The starting design was a nanobody (VHH) modelled against a methyltransferase type 12 domain-containing protein from Arthrodermataceae.

Target sequence: MSNVAATNEAHFNASASTYESRFAEALRIIGNEVGERSGWICPRWADMTGNAKSFRMLDYACGAGSMTRALLSHVSEVIGIDISQNMVEEYNKNITALGLPADKMFAKKGNLLSEKPSEEFSEPEYFNFDLVIIGFALHHFESPAFAMKRLVERLAPGGILVVLDFTEHTLKVEEGVTASGFGPGLRRQFEDAGVGDEFDYVIPDRGVMHGKPPKELRYFLARGERPKSTTLQS

Starting nanobody: QVQLQESGGGLVQPGGSLRLSCAASGFDFDNVVSSWVRQAPGEGREWVSSILGGRTYPYYADSVKGRFTIARDNVKNTLYLLMDSLKSDDTAVYYCARSDPFTLEQSWGQGTQVTVSS

Computed backbone of the complex, before any changes:
């Protein structure tokens, strides 16, 4: 409770991390694209403008928090989760350096996709998110379908799943190297995970430079909704 | 050049009110995280309140919640802190700060003194 004052001075003086510096341009491009598409990601945000309503986001595989920061103007609480302790520490440094409250926006080390996640992640605060976002991590799992289902469990009814990843990986898995079946395959994955409502995706014209040597890689944003519940309470 | 200038501090009795202002130049408050931070004599800096650029999601430290209101006027490019029900514990130098969410750069004003005393 009282550590806010002691840590604020150090955090307000902190500079950007070395990690953020090395990948700053790619993160900026992706973040700008996500921010510019906020109305497409969550049309409800237009109705919330001018209202200080709570909007809770889970930033899964959050890294140093670039997706959190891209959507900062639309969310009131964020929990980031990453398996890397280094990334969690960097996320939290960045949040504090921005002058944001650590009890409303923070990251934790964890793995929600394991068979037995830490008991901490069974607590109510790790459920009923309005939005779950996962960036550039889903292609690493042997079962993306299982991963998506586990993330959907964290959504409130009507909540939104957002996935970003490089098209190269998804195209090769779903369609070989062509994009002709890309959308239908992605839609099916969202539908099978229970977030197929209002499914849509986009492949931005501007890619990002990645790799050694650097080359332009294309990526997609996809979104879909968990069905809204009806109130049938007894 | 980024500059922040606080004003509106002063001496006030317990239970009184003050409005602090922070005029900005070289950037727009609607594009950054804007904060008030205070430093009491002999203490470290304490975060007081923040507001985000694109939406009006105000955040408050528990010690000031319900008594202080952060506000932003984008036309005047000015950040405010409306302080009600002031207590002696609120005596501090109050700083205005901005943080760029993309570059993570911070800028600070020089501060304005608030003294709450009978």
């Amino acid at each position: 409770m009282s550590n806010v004052a002691a840590t604020n001075e150090a955090h307000f003086n902190a500079s950007a991390s070395t990690y953020e510096s090395r990948f700053a341009e790619a993160l900026r491009i992706i973040g700008n694209e996500v921010g510019e598409r906020s109305g497409w990601i969550c049309p409800r945000w237009a109705d919330m403008t001018g209202n200080a309503k709570s909007f809770r986001m889970l930033d899964y595989a959050c890294g140093a928090g670039s997706m959190t920061r891209a959507l900062l103007s639309h969310v009131s609480e964020v929990i980031g989760i990453d398996i890397s302790q280094n990334m969690v520490e960097e996320y939290n440094k960045n949040i504090t350096a921005l002058g944001l409250p650590a009890d409303k926006m923070f990251a934790k080390k964890g793995n929600l996709l394991s068979e037995k996640p830490s008991e901490e992640f069974s607590e109510p605060e790790y459920f009923n998110f309005d939005l779950v976002i996962i960036g550039f991590a889903l292609h690493h799992f042997e079962s993306p379908a299982f991963a998506m289902k586990r993330l959907v469990e964290r959504l409130a009814p009507g909540g939104i799943l957002v996935v970003l990843d490089f098209t190269e990986h998804t195209l090769k898995v779903e369609e070989g190297v062509t994009a002709s079946g890309f959308g239908p395959g992605l839609r099916r994955q969202f539908e099978d995970a229970g977030v197929g409502d209002e499914f849509d995706y986009v492949i931005p014209d501007r890619g990002v430079m990645h790799g050694k040597p650097p080359k332009e890689l294309r990526y997609f944003l996809a979104r879909g909704e968990r069905p809204k519940s009806t109130t049938l309470q007894s | 050049q980024v500059q922040l200038q606080e004003s509106g501090g002063g001496l006030v009795q317990p239970g009184g009110s003050l409005r602090l202002s922070c005029a900005a130049s070289g950037f727009d408050f609607d594009n950054v995280v804007s904060s008030w931070v205070r430093q009491a004599p002999g203490e470290g800096r304490e975060w007081v309140s923040s507001i985000l650029g694109g939406r009006t999601y105000p955040y408050y430290a528990d010690s000031v919640k319900g008594r202080f209101t952060i506000a932003r006027d984008n036309v005047k490019n000015t950040l405010y802190l409306l302080m009600d029900s002031l207590k002696s514990d609120d005596t501090a130098v109050y700083y205005c700060a901005r943080s760029d969410p993309f570059t993570l750069e911070q800028s600070w004003g020089q501060g304005t003194q608030v003294t709450v005393s009978s």

Residues are numbered sequentially along each chain, rather than by an antibody scheme. The nanobody sat mainly on target loops and the adjoining helices. Its CDR2 lay along the target's Ala52, Lys53 and Leu72 to Ser76, while CDR3 reached the target's helical residues Arg69, Asn94, Ala97 and Leu98. Val33 of CDR1 and Trp47 of the framework met the target stretch from Leu98 to Pro101.

Each candidate was made from the template, meaning the best design up to that point, and compared with it. All structures and effects on binding described here were calculated, and only experiments could confirm them.

## Candidate 1: position 33

Val33→Phe in CDR1 was predicted to be very harmful. Valine had rested against the target's Leu98 and Leu100, but with phenylalanine the nanobody could not be placed reliably. Both side chains are hydrophobic, so the likely problem was fitting a large ring into space suited to valine.

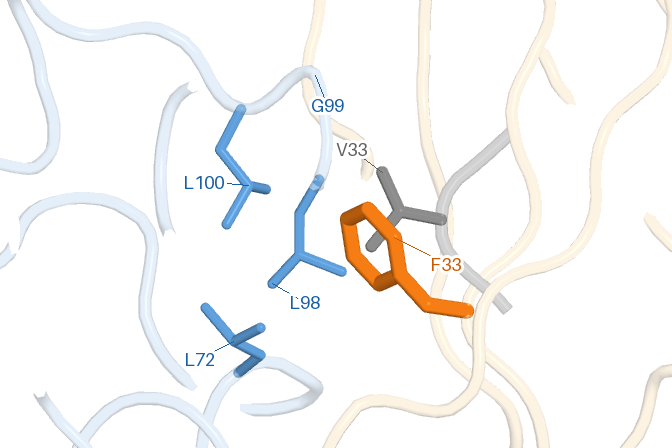
Val33→Phe, with the old side chain in gray, the new one in orange, and target Leu72, Leu98, Gly99 and Leu100 in blue. Throughout, dashed lines are the polar contacts of just the one model drawn; the text follows the consensus of the predictions, so the two can differ.

## Candidate 2: position 100

The prediction for Asp100→Gly in CDR3 was strongly harmful. Aspartate had only grazed the target's Leu98, yet the candidate had no dependable binding pose. So faint a contact does not explain the loss. Glycine allows unusual backbone freedom and may have loosened the loop.

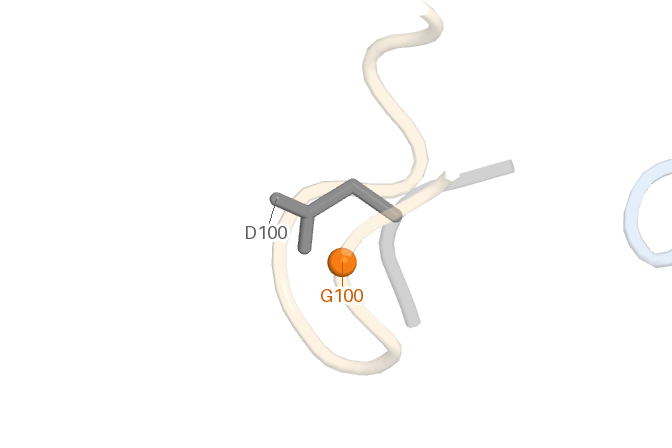
Asp100→Gly, with no target residue near enough to be drawn.

## Candidate 3: position 100

Asp100→Tyr was predicted to be harmless, ranking about level with the template, and was not kept. Tyrosine, like aspartate, only brushed target Leu98. The binder's Pro101 gained packing against target Arg69 and Leu72, and its Phe102 against target Ala70, while its Val33, Tyr57 and Ser99 lost some contact. Taken with the glycine result, this suggested that having a side chain here mattered more than its charge.

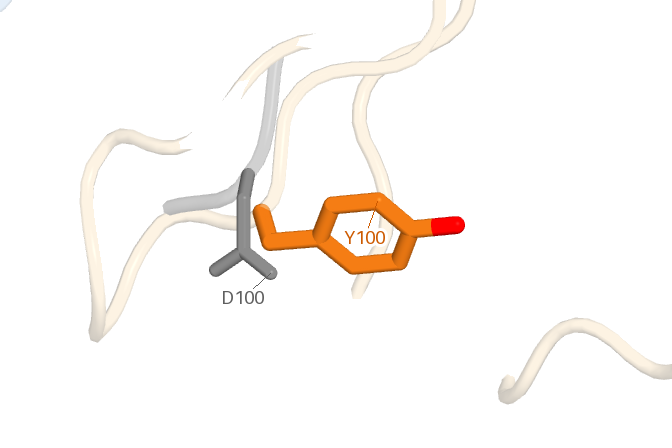
Asp100→Tyr, with no target residue within drawing distance.

## Candidate 4: position 59

In CDR2, Tyr59→Asp was computed to be severely harmful. Tyrosine had hydrogen-bonded to the backbone of target Ser76 and lain against target Ser76, Pro101 and Lys104. Aspartate gave no convincing complex. Its short, charged side chain probably could not span that surface, even with a lysine nearby to attract it.

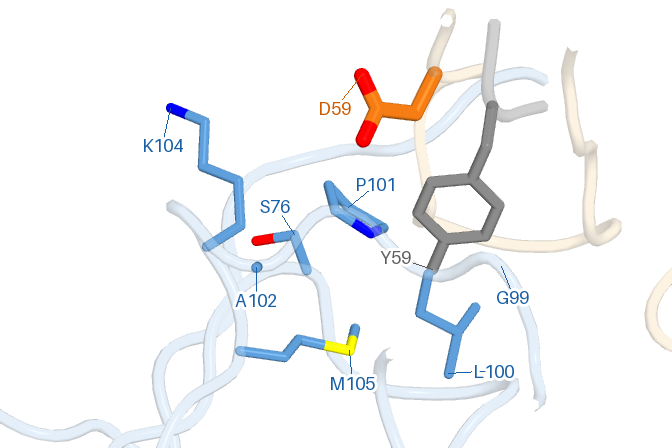
Tyr59→Asp among target residues including Ser76, Leu100, Pro101 and Lys104.

## Candidate 5: position 99

Ser99→Ala in CDR3 was predicted to be helpful, and this candidate became the template. Serine had hydrogen-bonded to the backbone of target Ala97 and Leu98. Alanine gave up those bonds but stayed against Leu98, so the contacts alone do not explain the gain. Burying a hydroxyl means stripping away its water, and a methyl group may have been a less costly neighbour for the leucine.

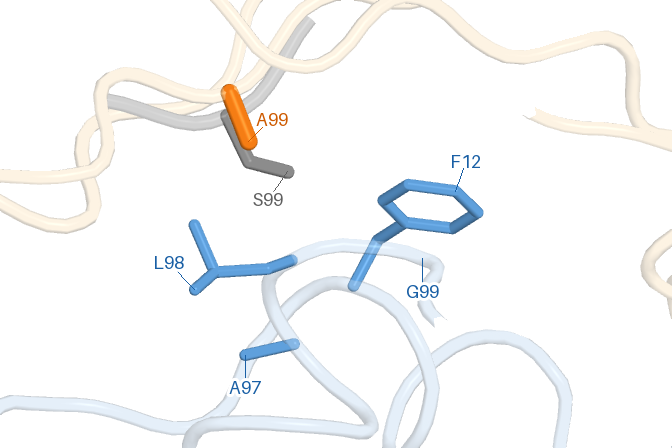
Ser99→Ala beside target Phe12, Ala97, Leu98 and Gly99.

## Candidate 6: position 53

A harmful effect was predicted for Gly53→Gln in CDR2. Glutamine made no more than the marginal contact with target Ser73 that glycine had, and the binder's Arg55 lost its packing against target Met48 and His74. The added side chain may have disturbed the turn that positioned the arginine, while contributing little itself.

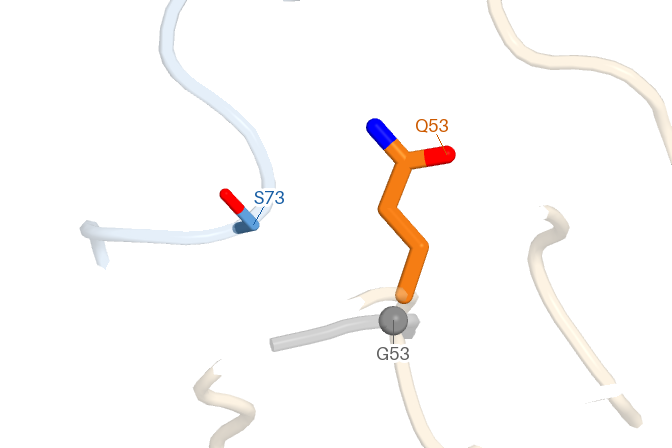
Gly53→Gln next to target Ser73.

## Candidate 7: position 59

Tyr59→Gln came out as very harmful in the prediction. In the template, tyrosine bonded to the backbone of target Ser76 and leaned on target Pro101 and Lys104, whereas glutamine left the pose unresolved. Glutamine is neutral and can form hydrogen bonds, so its failure alongside aspartate pointed to a need for the ring's reach and flat surface.

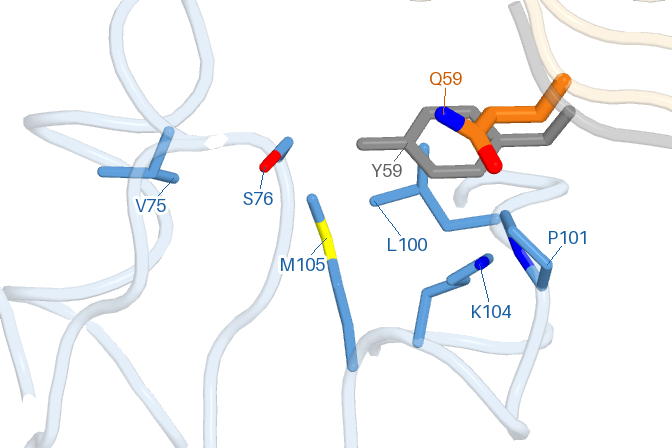
Tyr59→Gln with target Val75, Ser76, Pro101 and Lys104 among its neighbours.

## Candidate 8: position 104

The CDR3 replacement Leu104→His was predicted to be highly harmful. Leucine had nestled against Asn94 and Leu98 on a target helix, and no trustworthy arrangement emerged with histidine. A flat, polar ring was probably a poor substitute in this leucine-to-leucine contact.

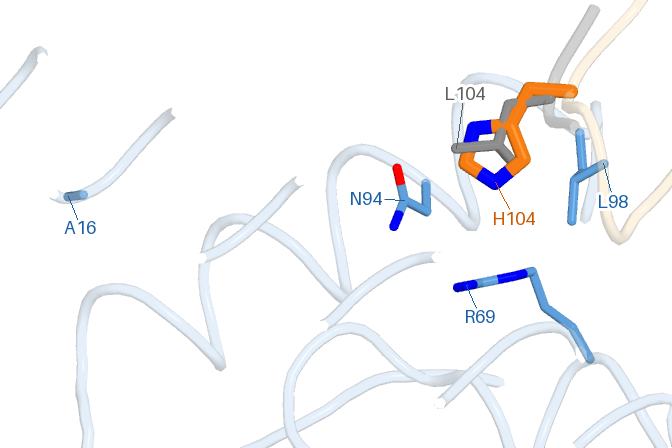
Leu104→His near target Ala16, Arg69, Asn94 and Leu98.

## Candidate 9: position 106

Gln106→Met, further along CDR3, had a strongly harmful predicted effect. In this template, glutamine hydrogen-bonded to the backbone of target Phe12 and Ala97 and also lay against Phe12. With methionine, the nanobody's placement became uncertain. Methionine is similar in length but has no amide, which suggested that the hydrogen bonding was what counted.

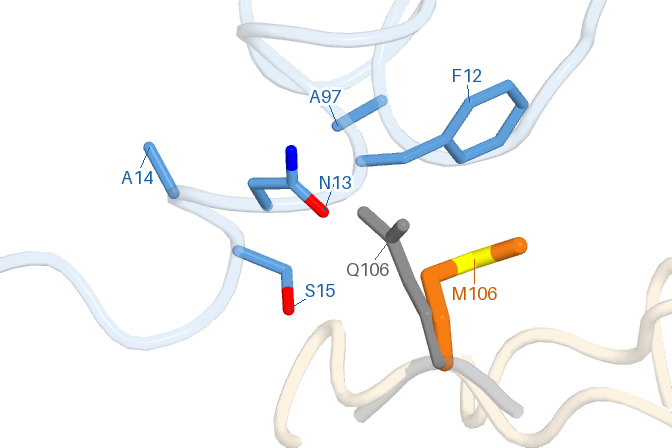
Gln106→Met beside target Phe12 to Ser15 and Ala97.

## Candidate 10: position 99

Ala99→Tyr was computed to be very harmful. Alanine had fitted against target Leu98, while tyrosine yielded no credible pose. Since serine and alanine had both been accommodated, the simplest reading was that this site had room only for a small residue.

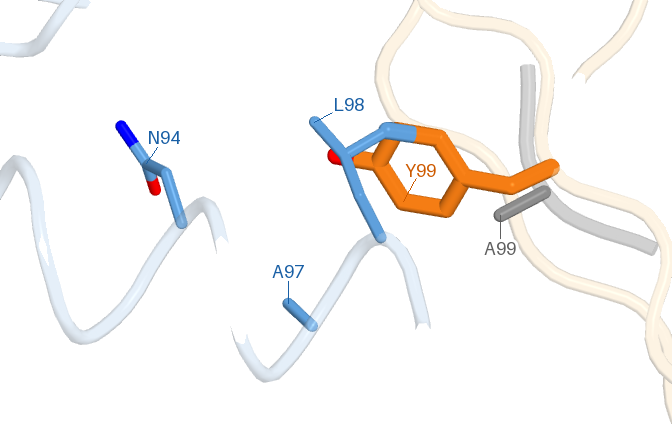
Ala99→Tyr facing target Asn94, Ala97 and Leu98.

## Candidate 11: position 57

Tyr57→Asp in CDR2 was predicted to be harmful. Tyrosine had covered target Ala52, Lys53 and Ser76 and bonded to the Lys53 backbone, but aspartate reached only Ala52. The binder's Arg55 also lost packing with target His74, although its Leu104 gained contact with target Arg69. A negative charge near the lysine apparently did not make up for the lost ring.

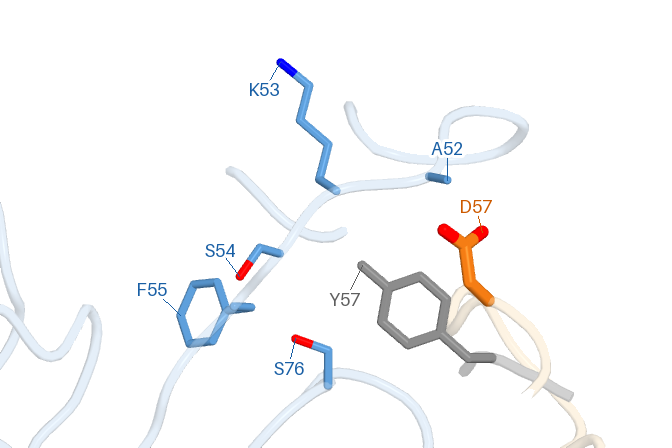
Tyr57→Asp alongside target Ala52 to Phe55 and Ser76.

## Candidate 12: position 52

A helpful effect was predicted for Leu52→Ile in CDR2, and it joined Ala99 in the template. Isoleucine touched the same target residues as leucine, Leu72 and Leu100, while the pose shifted and the binder's Arg55 lost packing with target Met48. No new contact accounted for the improvement. Isoleucine branches closer to the backbone, which may have seated the nanobody better on this hydrophobic patch.

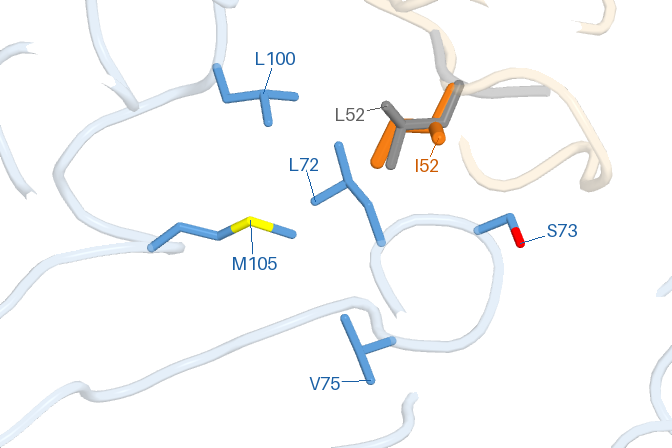
Leu52→Ile amid target Leu72, Ser73, Val75, Leu100 and Met105.

## Candidate 13: position 57

For Tyr57→Gly, the predicted effect was severely harmful. The ring's contacts with target Ala52, Lys53 and Ser76 dwindled to a faint touch on Ala52, and the pose moved. The binder's Trp47 gained packing with target Gly99, and its Thr56 engaged target Ser73, but its Arg55 and Tyr59 lost packing with target Ser73 and Leu100, respectively. As with aspartate, removing the ring seemed to deprive CDR2 of a broad support.

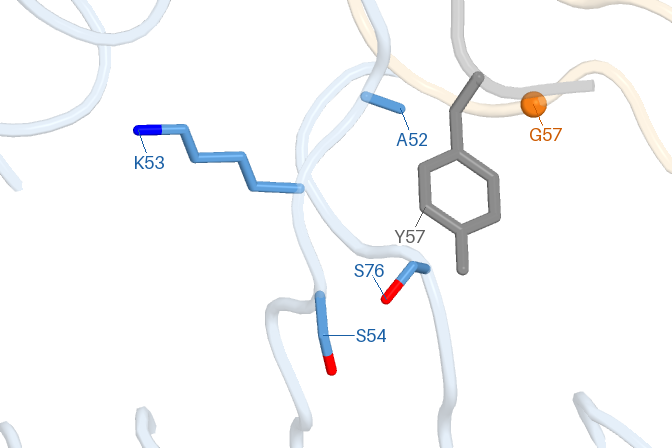
Tyr57→Gly beside target Ala52, Lys53, Ser54 and Ser76.

## Candidate 14: position 50

Ser50→Arg in CDR2 was predicted to be very harmful. Serine had hydrogen-bonded to the backbone of target Gly99, and arginine left no well-defined complex. A bond from so short a side chain implies a close approach, which probably left little space for a long, charged residue.

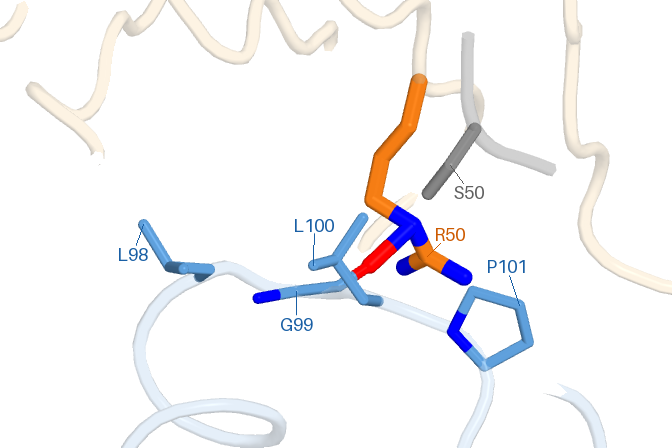
Ser50→Arg opposite target Leu98 to Pro101.

## Candidate 15: position 101

Pro101→Phe in the binder's CDR3 was computed to be helpful and was carried into the template. Phenylalanine kept the position's backbone hydrogen bond to target Arg69 and added packing against target Leu72. The binder's Phe102 gained contact with target Leu27, and the backbones of its Gly53 and Phe102 formed bonds to target Ser73 and Arg69, respectively. Its Gln106 lost packing with target Ala97. The benefit could have come from the new hydrophobic contact, from releasing proline's constraint on the loop, or from both.

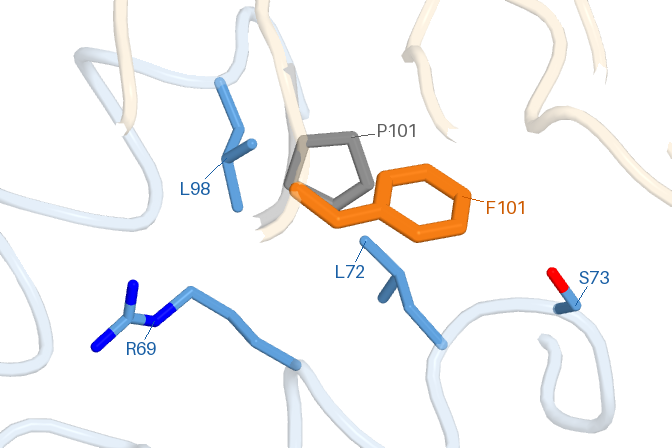
Pro101→Phe, with the old binder laid onto the new pose, near target Arg69, Leu72, Ser73 and Leu98.

## Candidate 16: position 102

Phe102→Leu in CDR3 was predicted to be harmful. Phenylalanine had lain across Ala24, Leu27 and Arg28 of a target helix, with its backbone bonded to target Arg69. Leucine only rested against Arg69, and the binder's Tyr57 lost contact with target Lys53. Hydrophobicity alone appeared insufficient, with the larger ring probably needed to reach that helix.

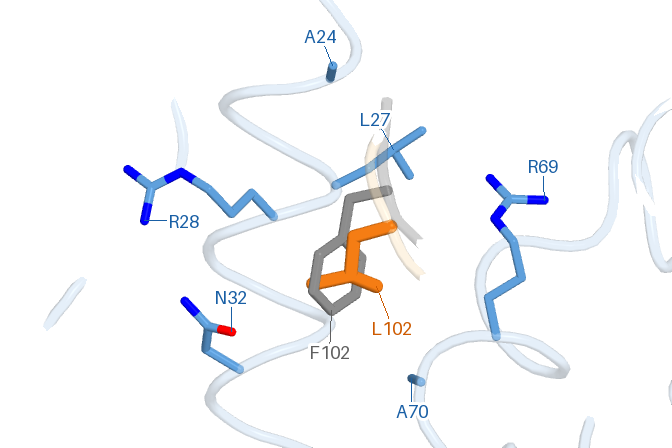
Phe102→Leu near target residues including Ala24, Leu27, Arg28 and Arg69.

## The resulting design and the target's preferences

The best design was candidate 15, carrying Leu52→Ile/Ser99→Ala/Pro101→Phe. It was predicted to be far better than the starting nanobody, and its interface was modelled with confidence.

Final nanobody: QVQLQESGGGLVQPGGSLRLSCAASGFDFDNVVSSWVRQAPGEGREWVSSIIGGRTYPYYADSVKGRFTIARDNVKNTLYLLMDSLKSDDTAVYYCARADFFTLEQSWGQGTQVTVSS

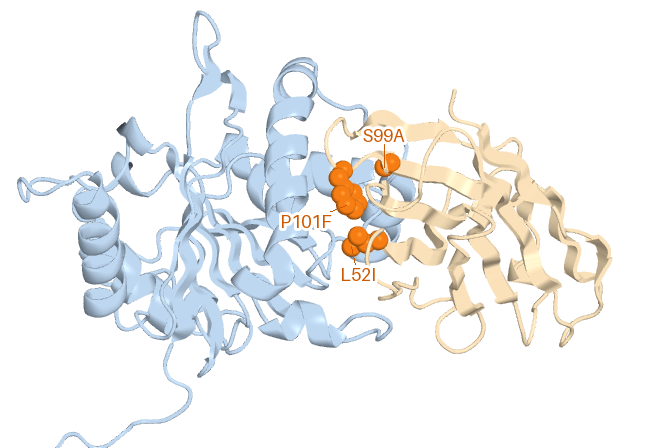
The whole final complex, with the target in pale blue, the binder in pale orange and the side chains that differ from the start as orange spheres.

The predictions favored closely fitted hydrophobic side chains over the target's Leu72, Leu98 and Leu100. On the binder, that meant compact Val33 and Ala99, branched Ile52 and Leu104, and aromatic Phe101. Around this patch they favored rings that covered broad surfaces, with the binder's Tyr57 and Tyr59 on the target loops and its Phe102 on the helix bearing target Leu27.

They also favored polar groups able to reach the target's backbone. The binder's Trp47 and Ser50 bonded to target Gly99, its Arg55 to target Lys53 and His74, its Tyr59 to target Ser76, and its Gln106 to target Ala97. Trp47 and Arg55 were never replaced, so their importance rested on modelled contacts alone.

By these predictions, the changes to avoid in the binder were added bulk at 33, 50, 53 or 99, loss of the ring at 57, 59 or 102, a polar ring at 104, and loss of the amide at 106. Position 100 accepted aspartate or tyrosine but not glycine, even though it hardly met the target.